The target is a heavy-metal-associated domain-containing protein from Bacillota.

Target sequence: MQDRTEMNREEPEQTYGFTVVPGSGQDSSALQEKLRAMPGVTGAEVSELQGRVWVQAHGLARTVLEQAITQSGYEVTGCTDESGRD

Starting nanobody, numbered sequentially along the chain: EVQLVESGGGLVQAGGSLGLSCSASGLIASDNIMGWYRQAPGKQREFVARIFPLGMTTYADTVKGRFTISRDNAKNTVYLQMNSLKPEDTAVYYCSSRYGAGEEYWGQGTLVTVSS

Predicted starting complex, target first:
Amino acid sequence: MQDRTEMNREEPEQTYGFTVVPGSGQDSSALQEKLRAMPGVTGAEVSELQGRVWVQAHGLARTVLEQAITQSGYEVTGCTDESGRD
Amino acid sequence: EVQLVESGGGLVQAGGSLGLSCSASGLIASDNIMGWYRQAPGKQREFVARIFPLGMTTYADTVKGRFTISRDNAKNTVYLQMNSLKPEDTAVYYCSSRYGAGEEYWGQGTLVTVSS
């Protein structure tokens, strides 16, 4: 019988900041809503003016989040860890 | 010139509450990632809370559920409401700001002492 560790589904939340080329995508509100709709994403903010996309998520690889951003037409040039975890 | 001025620090008993303020000038707080950090004597500065331009927030695990960061855009001011304070929360609290991925600016700090 398998031990079910459902309490561990509360994995630490991670927050990433992606740098995007300003104007590379068409609709920052659409990207924001797409990210917010992804399973595991608990928050997302897109700032076209700053060229930044911030995503809070549980259990998602950074590369999965980056791919979602690039598939929306944005060119990603960098990423920072904004979680406050050292 | 960017200035961040913290206020509201003081002596409080364990279990008590205290509100900190950070008045910003030379920047627009709602365009920046605003944050609170703290440094206890002999320790490295550690992250406490961060608020993003559209209102998303993050907290250190040690303060989550007890501390709340908020922002009043009309006053260009960021707040840290600290509840259920413990002696280990004793530190100098610093306000910070960063535009996008740019350079971080710091205030001079306000001392919070939590007595048992």
């Amino acid at each position: 019988m398998q031990d079910r560790t459902e309490m561990n589904r509360e994995e630490p939340e991670q927050t990433y900041g992606f740098t995007v080329v300003p104007g590379s995508g068409q609709d920052s509100s659409a990207l924001q809503e797409k990210l917010r709709a992804m399973p595991g994403v608990t928050g997302a903010e897109v700032s076209e003016l700053q060229g930044r996309v911030w995503v809070q998520a549980h259990g998602l690889a950074r590369t999965v989040l980056e791919q979602a951003i690039t598939q929306s037409g944005y060119e990603v040039t960098g990423c920072t860890d904004e979680s406050g975890r050292d | 010139e960017v200035q961040l001025v913290e206020s509201g620090g003081g002596l409080v008993q364990a279990g008590g509450s205290l509100g900190l303020s950070c008045s910003a000038s030379g920047l627009i707080a709602s365009d920046n990632i605003m944050g609170w950090y703290r440094q206890a004597p002999g320790k490295q500065r550690e992250f406490v809370a961060r608020i993003f331009p559209l209102g998303m927030t993050t907290y250190a695990d040690t303060v989550k559920g007890r501390f709340t960061i908020s922002r009043d855009n009309a006053k260009n001011t960021v707040y840290l409401q600290m509840n259920s304070l413990k002696p280990e929360d004793t530190a100098v609290y610093y306000c910070s700001s960063r535009y996008g991925a740019g350079e971080e600016y710091w205030g001079q700090g306000t001392l919070v002492t939590v007595s048992s």

All structures and binding changes here are computed predictions, not measurements.

## Variant 1

Is F to V at binder position 52 predicted to impair binding? Yes, severely.

In the starting design, this CDR2 phenylalanine rests against the target's T15, W54 and E82. With valine, no reliable bound arrangement emerges, suggesting that the small side chain cannot span the surface the ring covers. The starting design remains the incumbent, the best so far.

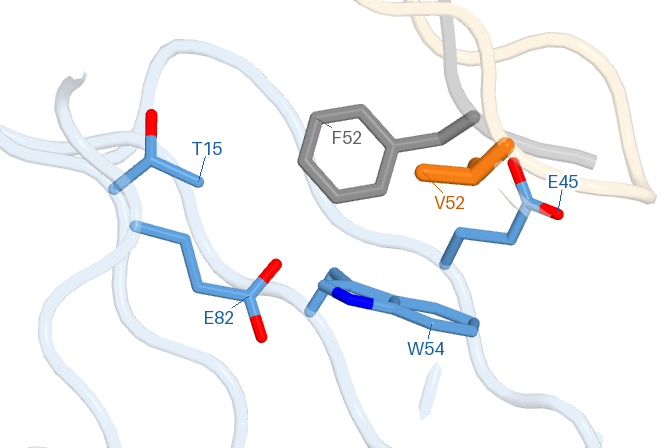
F to V at position 52, with the old side chain in gray, the new one in orange, and target T15, E45, W54 and E82 in blue. Only one of the repeated predictions is pictured each time, with dashes for its possible hydrogen bonds; some don't hold up in repeat predictions, and the text doesn't count them.

## Variant 2

Does T to A at binder position 58 bring stronger predicted binding than the incumbent's? No, the two roughly match.

This CDR2 threonine only grazes target T15, Q56 and E82, and alanine still brushes T15 and Q56. So marginal a contact apparently has little to lose. T58 stays.

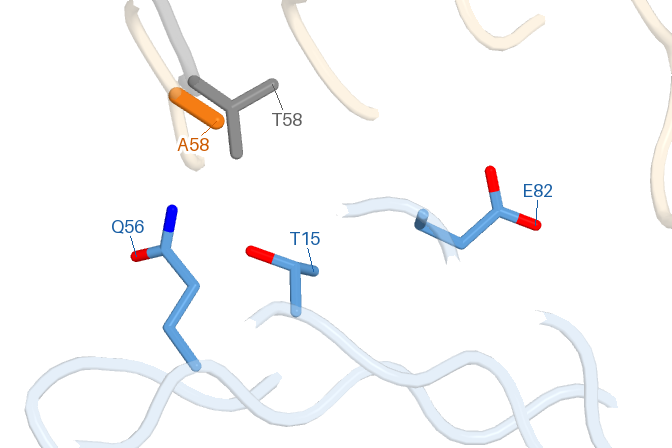
T to A at position 58, with target T15, Q56 and E82.

## Variant 3

For predicted binding, is A to V at binder position 101 an improvement or a regression? An improvement.

The CDR3 alanine lies against target R52, while valine lightly touches T19, R52 and T80. The larger nonpolar group may cover more surface, though such faint contacts hardly explain the gain. This variant becomes the incumbent.

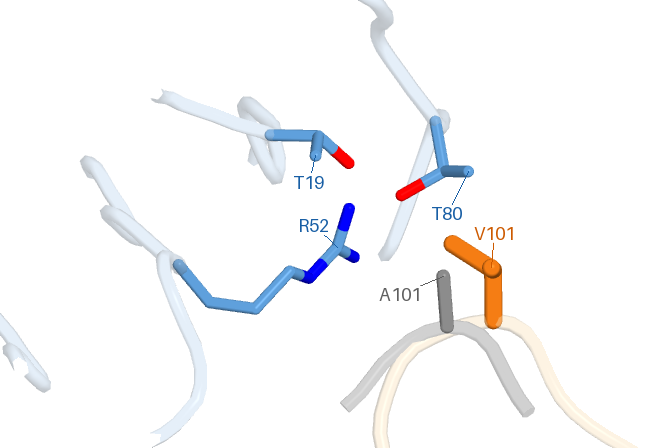
A to V at position 101, with target T19, R52 and T80.

## Variant 4

With I to L at binder position 33, does predicted binding retain, exceed or fall short of the incumbent's level? It exceeds it.

Both residues pack from CDR1 against target W54, whose broad ring suits a hydrophobic partner. The isomers differ in shape, so leucine may fit better here, but the contacts show no distinction. L33 is carried forward with V101.

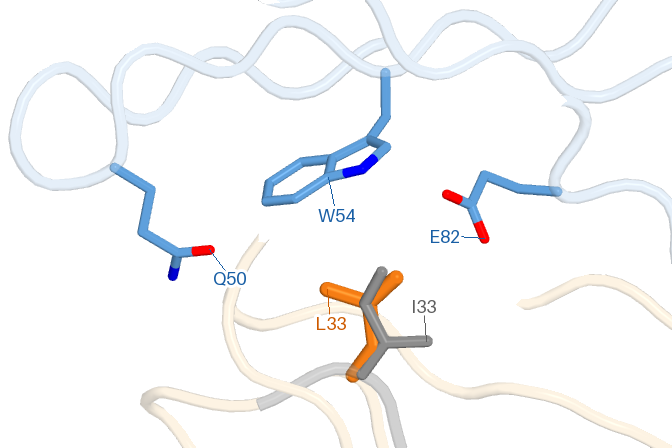
I to L at position 33, with target Q50, W54 and E82.

## Variant 5

Would one expect R to F at binder position 50 to give poorer binding than the incumbent's? Yes, the predicted binding is weaker.

The CDR2 arginine hydrogen-bonds to the backbone of target E82. Phenylalanine can lean on E82 but cannot donate that bond, and binder L33 also loses its packing on target W54. This acidic spot seems to prefer a long, positively charged donor, and R50 stays.

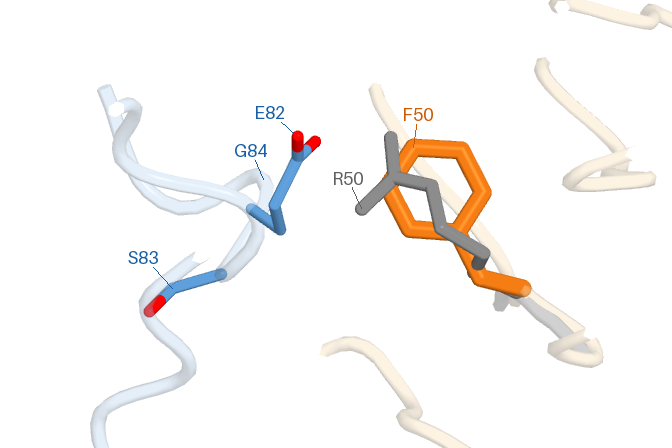
R to F at position 50, with target E82, S83 and G84.

## Variant 6

Does L to F at binder position 54 impair modelled binding? No, it is left about the same.

Both CDR2 residues pack on target E45 and hydrogen-bond to it through their backbone. The ring also reaches target S47, and binder V101 settles against target R52, yet the added contact brings no evident benefit. The incumbent keeps L54.

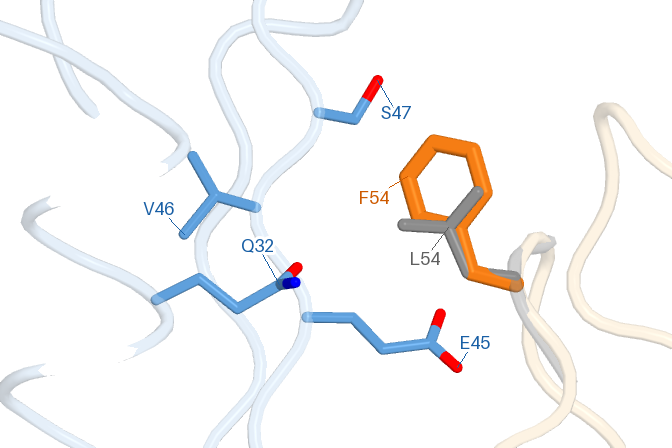
L to F at position 54, with target Q32, E45, V46 and S47.

## Variant 7

Do D to S at binder position 31 and F to R at position 52 together strengthen predicted binding? No, it weakens sharply.

In CDR1, serine preserves the backbone hydrogen bond to target Q50. The new arginine packs on target W54 and forms a salt bridge with E82, but gives up T15. Binder R98 loses its own bridge to E82, and L33 loses contact with W54, although binder T58 gains packing on target S83.

The arginines may compete for one carboxylate. Losing the aromatic ring is the likelier cause given variant 1, but neither substitution is isolated. Both are dropped.

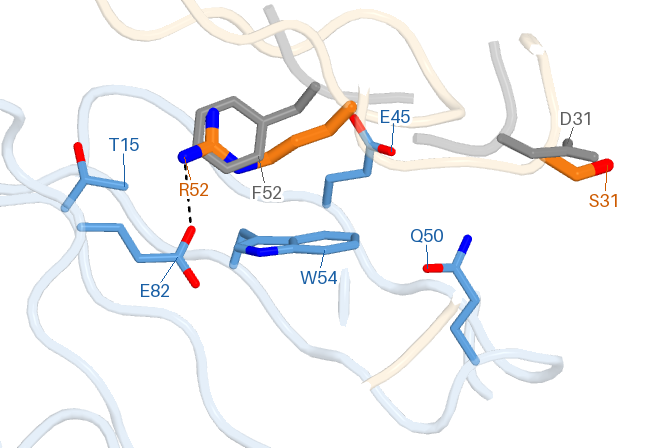
F to R at position 52 and D to S at position 31, with target T15, E45, Q50, W54 and E82.

## Variant 8

Is Y to E at binder position 99 a predicted improvement or regression? A regression.

The CDR3 tyrosine lies against target Q50, whereas glutamate finds no lasting partner. A flat ring can cover a glutamine side chain, while a flexible, charged group probably favors water. Y99 stays.

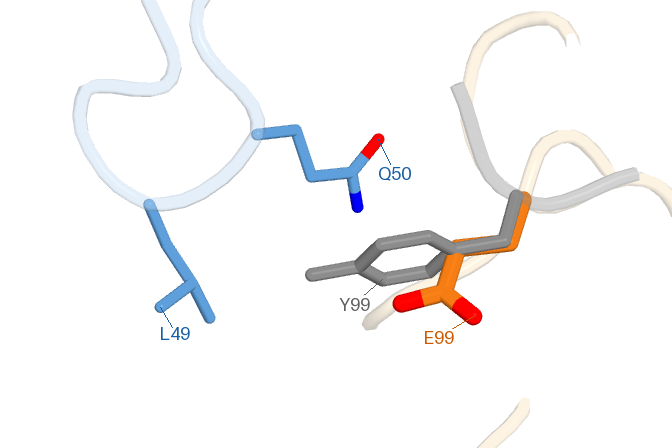
Y to E at position 99, with target L49 and Q50.

## Variant 9

With V to T at binder position 101 and E to D at position 104, is the incumbent's predicted binding retained, exceeded or missed? The variant falls short of it.

Threonine packs on target R52, replacing valine's light touches on T19, R52 and T80. Position 104, also in CDR3, has no persistent target contact with either acid. Added polarity at 101 or a change in loop shape could be responsible, but the contacts do not settle it. Neither substitution is kept.

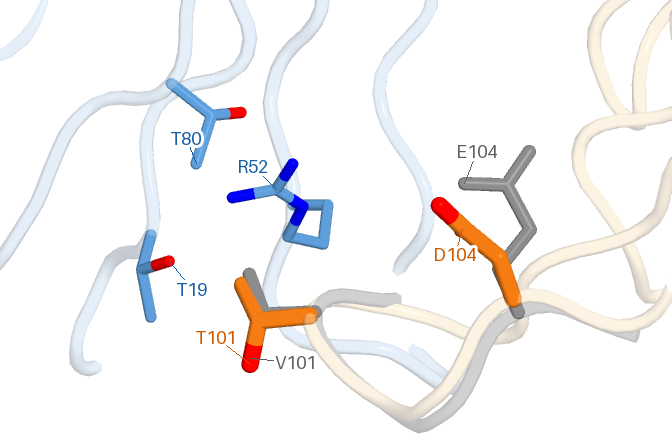
V to T at position 101 and E to D at position 104, with target T19, R52 and T80.

## Variant 10

Would one anticipate poorer predicted binding from F to E at binder position 52 with P to I at position 53? Yes, binding is predicted to be far weaker.

In the incumbent, both CDR2 residues press on target W54, with F52 also reaching T15 and E82. The variant cannot be placed on the target with confidence. Removing the ring and putting a negative charge near E82 plausibly hurts, though isoleucine's share is unknown. The incumbent stands.

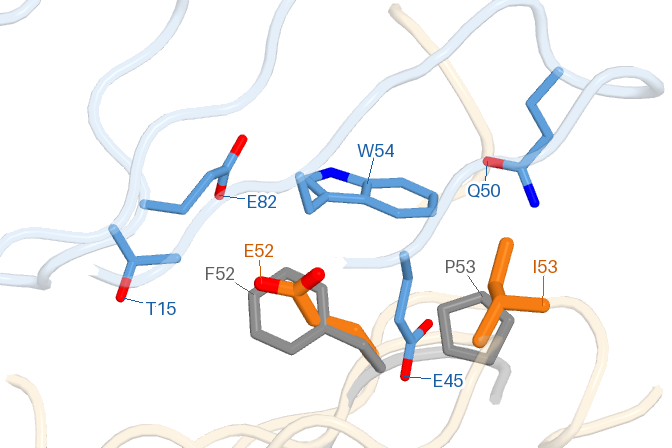
F to E at position 52 and P to I at position 53, laid onto the earlier design's pose, with target T15, E45, Q50, W54 and E82.

## Variant 11

Is T to I at binder position 57 predicted to impair binding? Yes, binding is modelled as weaker.

The backbone hydrogen bond from this CDR2 position to target Q56 survives, and binder V101 gains packing on target R52. The contacts therefore leave the loss unexplained, although isoleucine may be poorly suited to a water-exposed spot. T57 stays.

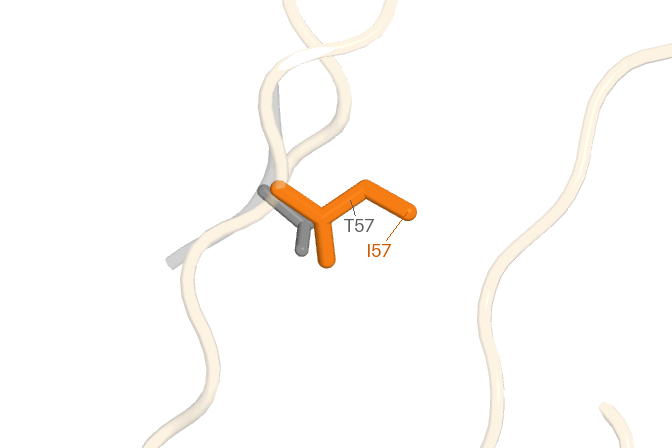
T to I at position 57, with no target residue close enough to be drawn.

## Variant 12

Do L to I at binder position 33 and G to Q at position 55 bring stronger predicted binding? No, it weakens.

Isoleucine still meets target W54, glutamine keeps the CDR2 backbone hydrogen bond to target E45, and binder V101 packs on target R52. Undoing the gain of variant 4 could account for the decline, so glutamine's own effect is unclear. Both substitutions are dropped.

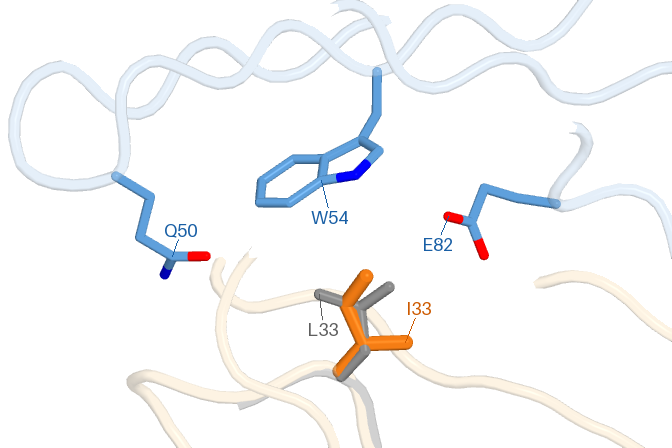
L to I at position 33, with target Q50, W54 and E82.

## Variant 13

Is A to V at binder position 29, combined with L to I at position 33, a predicted improvement or regression? A regression.

Position 29 in CDR1 makes no stable target contact with either residue, and position 33 remains against target W54. The result again fits a preference for leucine over isoleucine, while revealing little about position 29. The incumbent is unchanged.

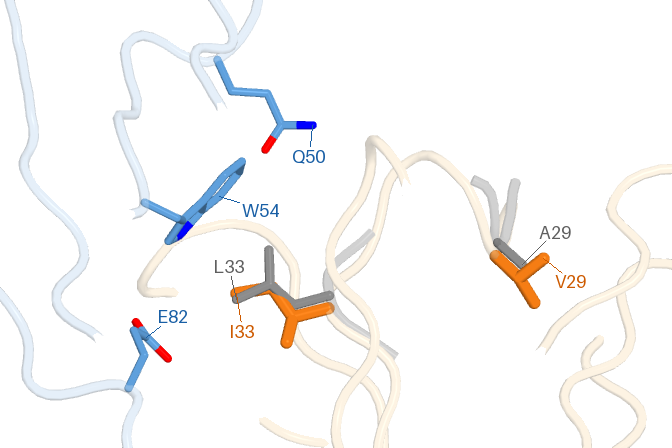
L to I at position 33 and A to V at position 29, with target Q50, W54 and E82.

## Variant 14

Does R to Q at binder position 98 retain, exceed or fall short of the incumbent's predicted binding? It falls short.

This CDR3 arginine forms a salt bridge with target E82 while sitting near the like charge of target R52. Neutral glutamine engages neither, and binder F52 loses its packing on E82. New packing of binder T58 on target T15 and V101 on target R52 does not compensate. The bridge apparently outweighs the repulsion, and R98 stays.

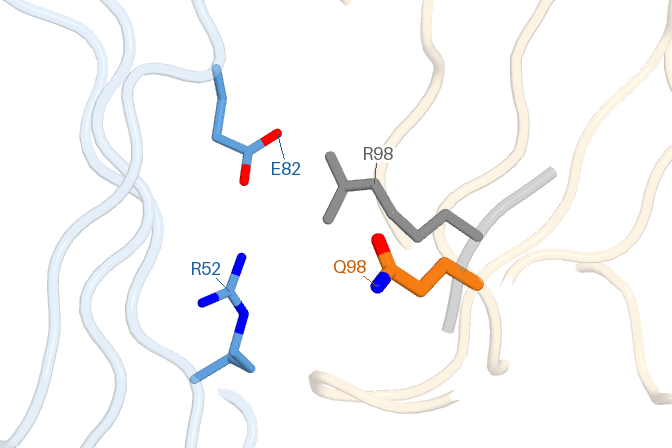
R to Q at position 98, with target R52 and E82.

## Variant 15

Would one expect D to T at binder position 31 with R to N at position 50 to bind less well than the incumbent? Yes, the computed binding is much weaker.

Threonine keeps the backbone hydrogen bond to target Q50, but the short asparagine only skims target E82, losing arginine's hydrogen bond. Binder L33 and M56 lose their packing on target W54, and M56 also leaves Q56, though V101 gains packing on target R52. As in variant 5, R50 may help seat its neighbors, but a contribution from position 31 cannot be excluded. Neither substitution is kept.

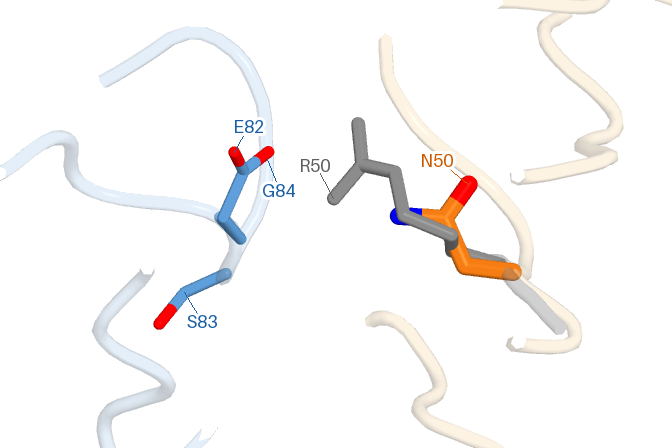
R to N at position 50, with target E82, S83 and G84.

## Variant 16

Do L to V at binder position 33 and P to L at position 53 impair predicted binding? No, together they improve it.

Both positions continue to pack on target W54, and L53 adds a backbone hydrogen bond to target E45. Unlike proline, leucine has a backbone NH to donate, which may help CDR2 pair with this target strand. The smaller valine may also make room for it, though neither substitution is tested alone. This variant becomes the incumbent.

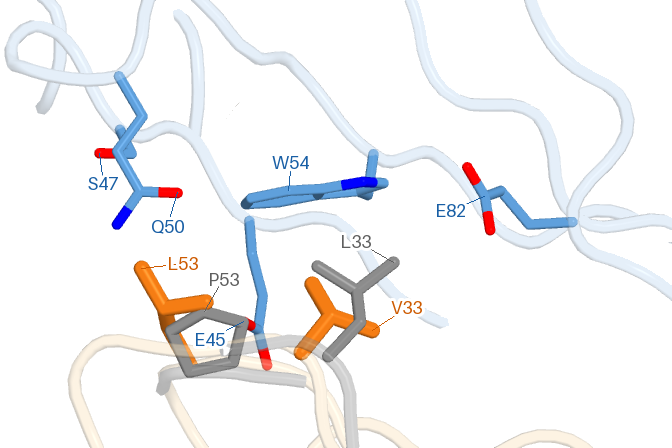
P to L at position 53 and L to V at position 33, with target E45, S47, Q50, W54 and E82.

## What the target wants

The best design overall carries V33, L53 and V101. It has a confidently modelled interface and is predicted to bind far better than the starting nanobody.

Final sequence: EVQLVESGGGLVQAGGSLGLSCSASGLIASDNVMGWYRQAPGKQREFVARIFLLGMTTYADTVKGRFTISRDNAKNTVYLQMNSLKPEDTAVYYCSSRYGVGEEYWGQGTLVTVSS

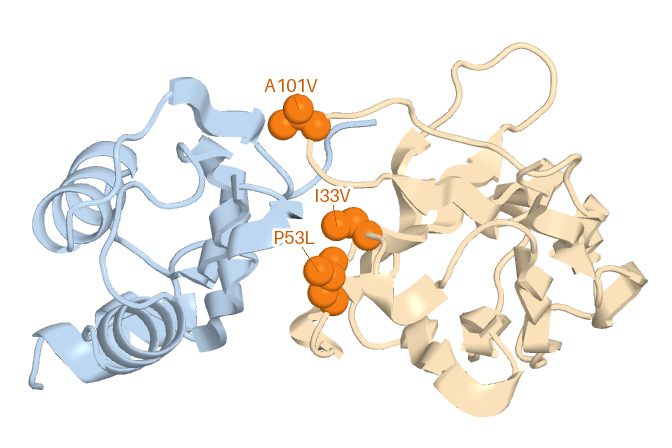
The final complex, with the target in pale blue, the binder in pale orange and the side chains that differ from the start as orange spheres.

The predictions favor hydrophobic cover for target W54, supplied by binder V33, F52, L53 and M56. The ring at 52 looks especially important, since every variant lacking it fares far worse. They also favor arginines at binder positions 50 and 98, both of which form salt bridges with target E82 in the final model.

Binder residues 53 to 56 make backbone hydrogen bonds to target E45, and T57 makes one to Q56. Target Q50 is held by the backbones of binder D31 and G100 and by the ring of Y99, while a modest nonpolar side chain, V101, suits target T19 and R52. Framework F47, never varied, rests on target S83 and G84.

The predictions argue against small or charged residues at binder position 52, removing either arginine, glutamate at 99 and isoleucine at 33 or 57. Phenylalanine at 54 and alanine at 58 appear tolerated but offer no evident gain.